Substitutions in a minibinder against a bacterial cytochrome c domain-containing protein

The target is a bacterial cytochrome c domain-containing protein.

Target sequence: MSAGPRKGRYVLPLLIWSLAGCWTPSPNLTRGEVLFDTCRLCHGSDGLGNPGLQAPAIAGLPQWYIEGQLEKFRTGIRGVHPEDAPGMLMRPSAVALSEEEDIEAVAEHVASLSPDREVSVVLEGQAELGAATYSGVCSACHGPDATGNEVLGAPPLVLLDAWYMLTQLRNFKTGIRGSHPRDTWGMTMKINADALSEDDMKDVITYISTLR

Starting binder sequence: PPLTQEQKEDLEKMEALLKFFNAEFEGTKDQKFKAAIDEFRQKKDDFKEMAKSGEVKDFDEFFKLQ

Modelled complex:
Amino acid sequence: MSAGPRKGRYVLPLLIWSLAGCWTPSPNLTRGEVLFDTCRLCHGSDGLGNPGLQAPAIAGLPQWYIEGQLEKFRTGIRGVHPEDAPGMLMRPSAVALSEEEDIEAVAEHVASLSPDREVSVVLEGQAELGAATYSGVCSACHGPDATGNEVLGAPPLVLLDAWYMLTQLRNFKTGIRGSHPRDTWGMTMKINADALSEDDMKDVITYISTLR
Amino acid sequence: PPLTQEQKEDLEKMEALLKFFNAEFEGTKDQKFKAAIDEFRQKKDDFKEMAKSGEVKDFDEFFKLQ
């Protein structure tokens, strides 16, 4: 029996455990924050967008909506029409999110960003006419305050810039967006956008801008 | 002043995106898409020049000026 006492390395077990227990590393970047690094080159690190790159503000949009749009870009439901150049720019970044967990993580990060920003110049529409159009065409799905309804696939509109809303309404009306058979809520939006004249679109977007 | 490591890394990411965009353009030949790619390239060149002049310290500062 070798009875040699081991040297007092055990005298540090409390320090070892204290170091492990007292060591609180800086919070690691979430998977969503890491994946967002490329997105910020067009949308900004704050997610507030850049009209000059035709990159909309996306900060604070609901996770379910961002996930849905990224999936549509990734699978070619959105962003493949030749007249949708900004959507075509989105597709490589969406395709790079190869795992469902990547889409979920980046969408969670985007949803956590503050939507607060200085509001850009709004369209010159007639807000009273827009209120009537909104009540008759839009409010059943997007809500009386334009804050959206997930059950009906209707995103909040109050977080979007006027220029982006106008572009999307035009894209829905012309079939650039919302024509794919698997885009159920997009097809509903196309039907509603078909009912709107150019002036109706400007009026309703002007009204929505008053709800911010 | 010489570019910082962070500035160089952001410029490299913008170049990598341009490679993706140009590859997609070769498949479509769409001129509106080409114009959008050229706009992004111009933003990259502008960032590089403003970083070299010291006008901006990083990409976030450049982006806020756009």

All structures and effects on binding described here come from computation, and none from experiment.

Step 1. The starting design is the first parent, meaning the best design so far. Its Asp60, in helix 3, forms a hydrogen bond with the target's Ser45. What does D60H do?

Result: The substitution is predicted to be very harmful. His60 cannot be placed reliably, so its contacts are uncertain. A short carboxylate probably accepts a hydrogen bond from Ser45 in a way the bulkier ring cannot copy. Asp60 stays.

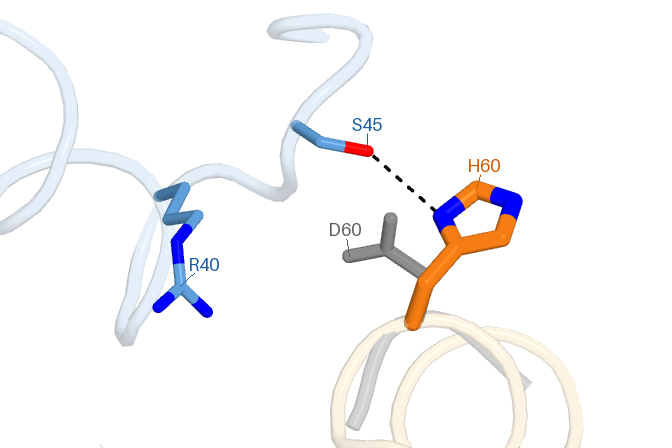
D60H beside target Arg40 and Ser45, with the old side chain in gray, the new one in orange and target residues in blue. In every panel, a dashed line is a polar contact in that particular model; the text follows the consensus of the predictions, so the two can differ.

Step 2. The binder's Phe63, also in helix 3, rests against target Cys42, His43, Gly44 and Asn50. How does F63T compare with the parent?

Result: The variant is inferior by the score and is set aside. The model gives no dependable position for Thr63. A small, branched side chain may be unable to span the surface that the ring covers.

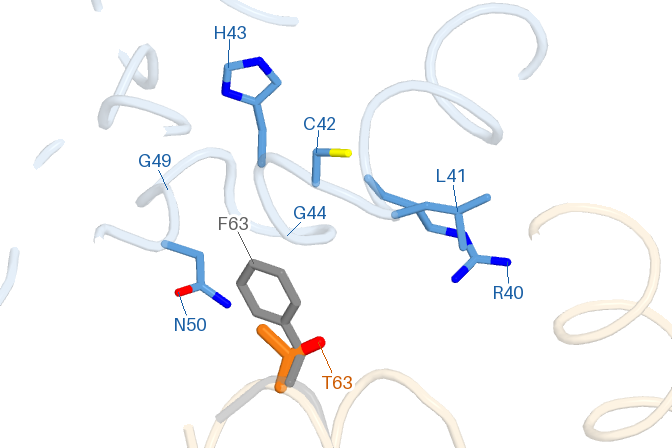
F63T laid onto the parent's pose, with target Arg40 through Gly44, Gly49 and Asn50.

Step 3. Met14, in binder helix 1, touches the target's Leu41. What follows from M14L?

Result: This change is computed to be unfavorable, so Met14 is kept. Leu14 still touches Leu41, and the contacts alone do not explain the loss. Perhaps the flexible methionine fits that neighbor more closely than a branched chain does.

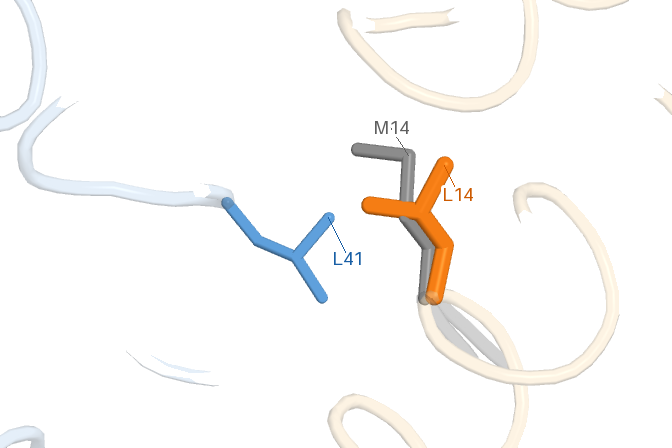
M14L next to target Leu41.

Step 4. Glu24, in binder helix 1, has no consistent contact with the target. What is the effect of E24I?

Result: Isoleucine here is predicted to be damaging, and the parent is unchanged. Ile24 only grazes the target's Met88. It probably trades a well-solvated, helix-friendly residue for a hydrophobic one that finds little to bury itself against.

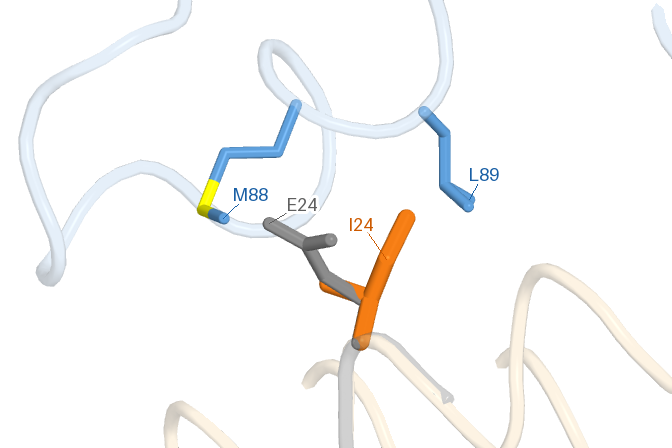
E24I near target Met88 and Leu89, with the parent laid onto the variant's pose.

Step 5. Lys32, in binder helix 2, makes a salt bridge with the target's Glu83. How does K32R fare?

Result: The swap is predicted to be harmless, with no clear gain, and Lys32 remains. Arg32 keeps the salt bridge and also lies against Glu83. Either residue seems able to supply the positive charge that suits this acidic loop position.

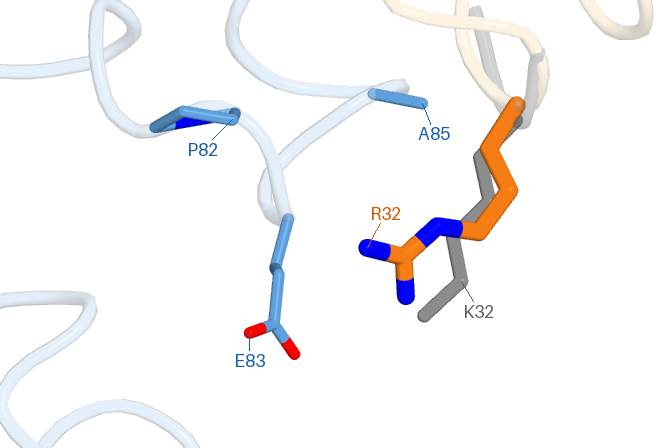
K32R with target Pro82, Glu83 and Ala85.

Step 6. The neighboring binder residue, Phe33, sits against target Met88 and Leu89. What happens with F33V?

Result: Valine is predicted to be highly advantageous, and this variant becomes the parent. Val33 contacts target Ala85 and Met88. Elsewhere, binder Lys13 gains packing with target Asp37, binder Glu24 with Pro92, and binder Phe25 with Leu89. These gains along helix 1 suggest that the large ring props the binder away from the target, while valine lets it settle.

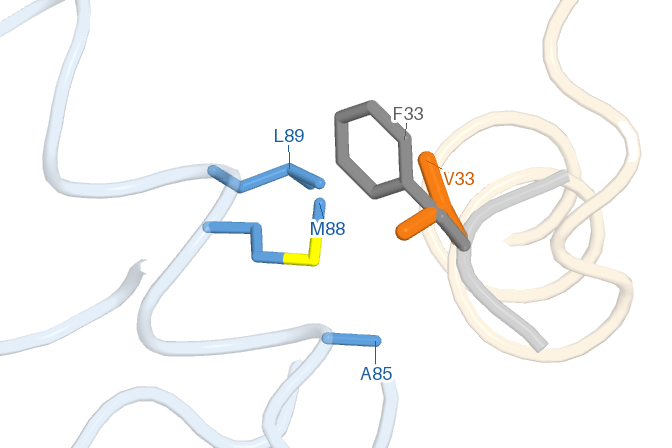
F33V with target Ala85, Met88 and Leu89.

Step 7. In the new parent, Phe25 of helix 1 lies across target Met88, Leu89 and Pro92. What does F25H change?

Result: By the score, the variant is far inferior, and Phe25 is retained. His25 reaches only Met88, and binder Leu17 loses touch with target Thr38. The smaller, polar ring is probably a poor match for this hydrophobic patch.

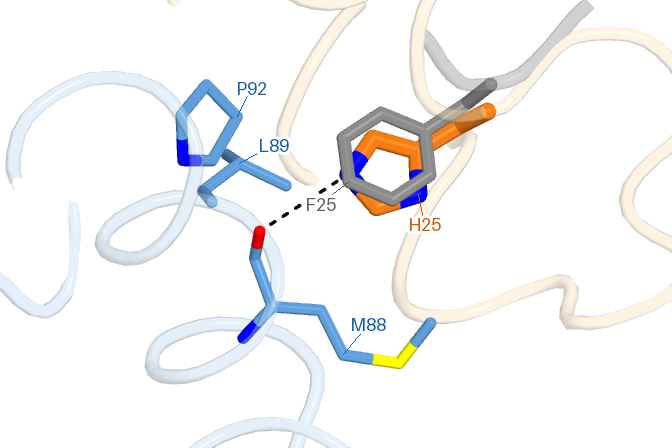
F25H with target Met88, Leu89 and Pro92.

Step 8. Ile37, in binder helix 2, also meets the target's Leu89. How does the design respond to I37M?

Result: The substitution is predicted to be harmful and is not carried forward. Met37 hardly reaches Leu89 despite its greater length. The compact, branched isoleucine likely holds its hydrophobic surface in place better than a mobile chain can.

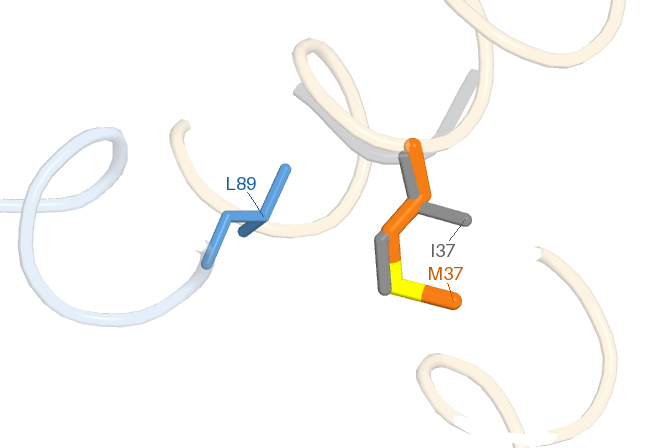
I37M beside target Leu89.

Step 9. The binder's Val33 contacts target Ala85 and Met88. Where does V33L stand against the parent?

Result: Leucine is computed to be unfavorable, so Val33 stays. Leu33 keeps both contacts and adds target Leu89, but binder Ala36 loses Leu89 and binder Glu24 loses target Pro92. As with phenylalanine, a side chain large enough to reach Leu89 from here appears to hinder packing elsewhere.

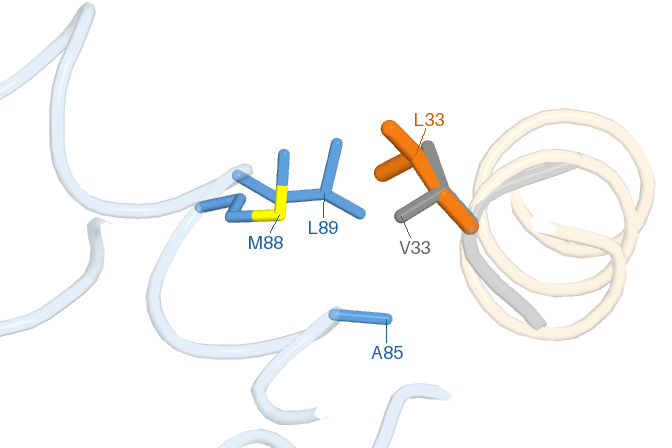
V33L with target Ala85, Met88 and Leu89, the parent laid onto the variant's pose.

Step 10. Phe59, in binder helix 3, leans on target Arg40 and Leu41. What comes of F59E?

Result: The change is predicted to be severely damaging, and the parent keeps Phe59. Where Glu59 would sit is unresolved. Glutamate could in principle pair with Arg40, but it probably cannot replace a ring that covers Leu41 and the nonpolar part of the arginine.

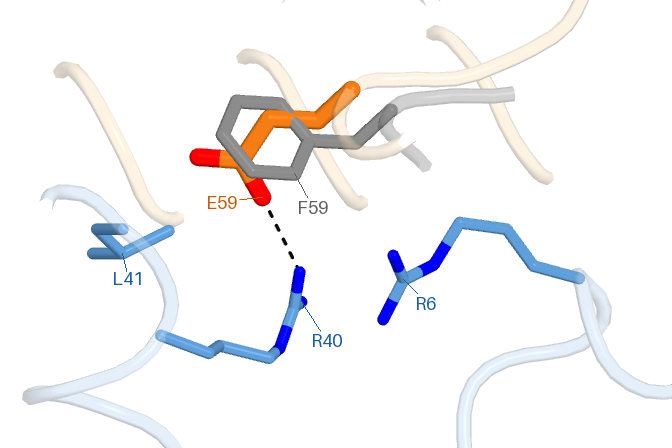
F59E with target Arg6, Arg40 and Leu41.

Step 11. Lys43, in binder helix 2, lies against the target's Leu53. What is the outcome of K43F?

Result: Phenylalanine is predicted to be helpful, giving a new parent that carries both F33V and K43F. Phe43 has the same partner, Leu53. The likely gain is in the quality of that contact, since a ring offers leucine a broad nonpolar face with no charge to keep hydrated.

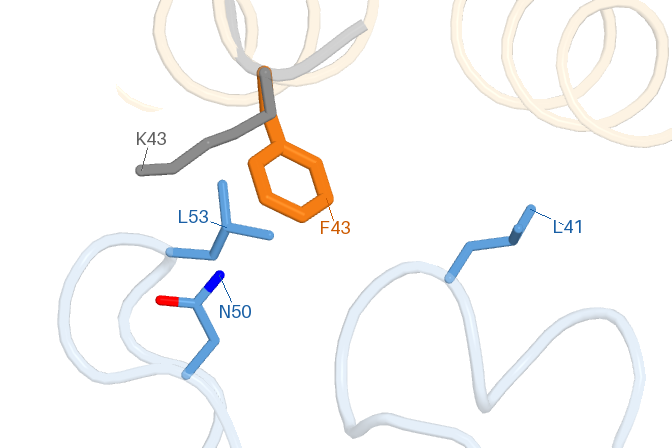
K43F with target Leu41, Asn50 and Leu53.

Step 12. In this parent, binder Glu24 rests on the target's Pro92. How does E24L turn out?

Result: The variant is inferior by the score, and Glu24 is kept. Leu24 still meets Pro92, but binder Phe25 loses that contact, and binder Leu17 loses target Thr38 and Leu41. Leucine may shift how helix 1 sits. Like isoleucine earlier, it seems to gain too little packing to make up for removing glutamate.

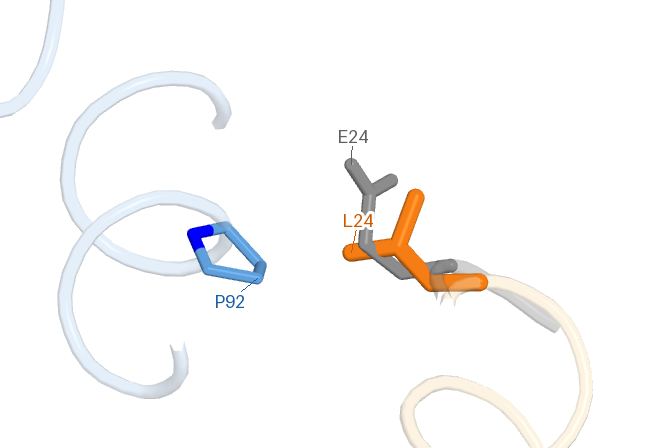
E24L next to target Pro92.

Step 13. Asp30, in the loop between binder helices 1 and 2, just brushes target Pro82 and Met88. What does D30H do?

Result: Histidine is predicted to be tolerated, about level with the parent, and is not adopted. His30 packs against Pro82 and no longer brushes Met88. This contact may be too peripheral to matter much.

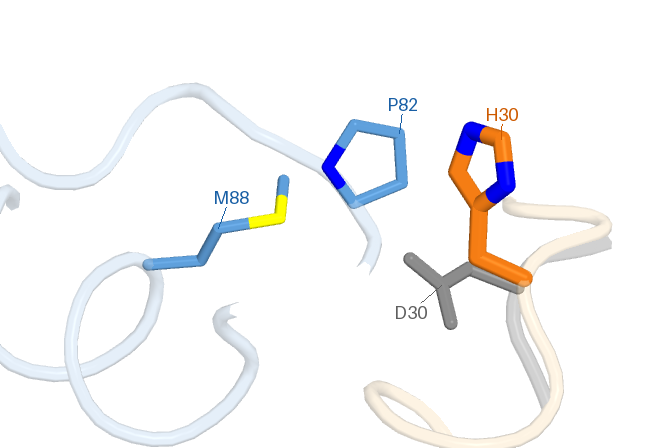
D30H near target Pro82 and Met88.

Step 14. The binder's Phe63 now covers target Cys42, His43, Gly44, Gly49 and Asn50. How does F63H compare?

Result: The exchange is computed to be roughly neutral, and Phe63 remains. His63 lies against Gly44 and forms hydrogen bonds to the backbone of Cys42 and Gly44. These bonds plausibly offset the lost packing. Taken with the threonine variant, this suggests that the site prefers a flat ring, which may be polar.

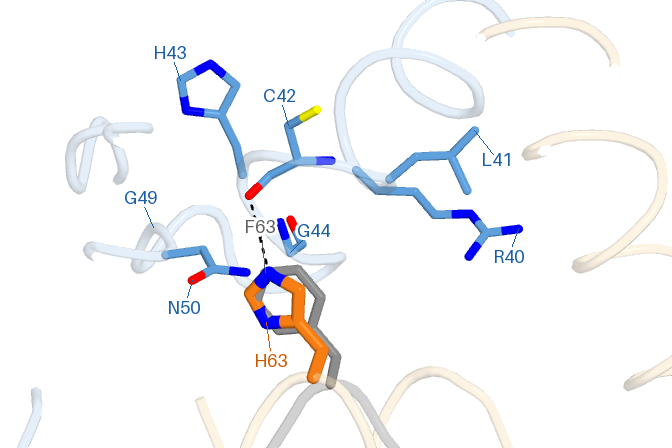
F63H with target Arg40 through Gly44, Gly49 and Asn50.

Step 15. The binder's loop residue Asp30 still makes only glancing contact with target Pro82 and Met88. What is the effect of D30W?

Result: Tryptophan is predicted to be harmless but no real help, so Asp30 stays. Trp30 rests on Pro82, as histidine does. Similar outcomes for such different side chains imply that this position contributes little.

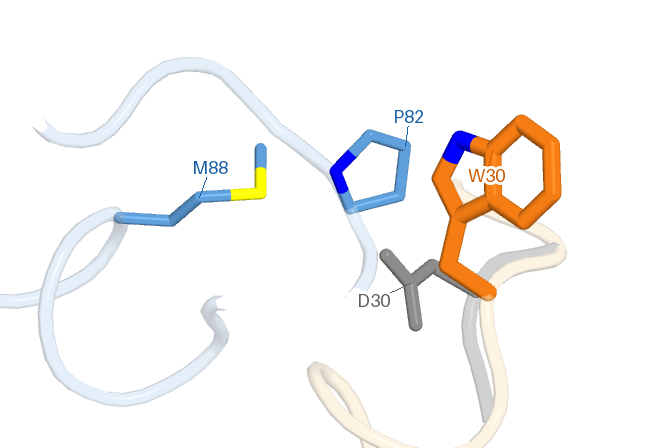
D30W near target Pro82 and Met88.

The best design overall is the parent from step 11, carrying F33V and K43F. It is far superior to the start by the score, and its interface is predicted with confidence.

Final binder sequence: PPLTQEQKEDLEKMEALLKFFNAEFEGTKDQKVKAAIDEFRQFKDDFKEMAKSGEVKDFDEFFKLQ

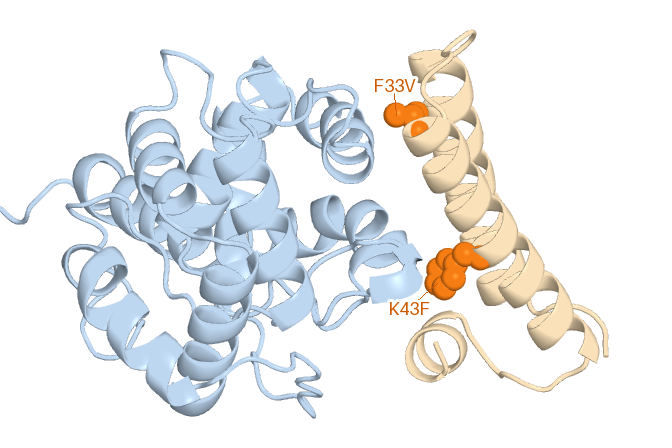
The whole final complex, with the target in pale blue, the binder in pale orange and the substituted side chains Val33 and Phe43 as orange spheres.

The predictions favor a binder that covers two largely hydrophobic areas of this target. Around target Met88, Leu89 and Pro92, they favor a nonpolar ring at binder position 25, isoleucine at 37 and a small valine at 33. Around target Leu41, Cys42 and Leu53, they favor methionine at binder position 14, phenylalanine at 43 and 59, and either phenylalanine or histidine at 63. Among the polar contacts, they support keeping binder Asp60 for target Ser45, and accept lysine or arginine at 32 opposite target Glu83. Binder loop position 30 tolerates both rings tried.

The predictions argue against extra bulk at binder position 33, isoleucine or leucine in place of Glu24, polar replacements at 25 or 59, histidine at 60 and threonine at 63. Even the conservative hydrophobic swaps at 14 and 37 are computed to be unfavorable, so the shape of a side chain appears to matter along with its chemistry.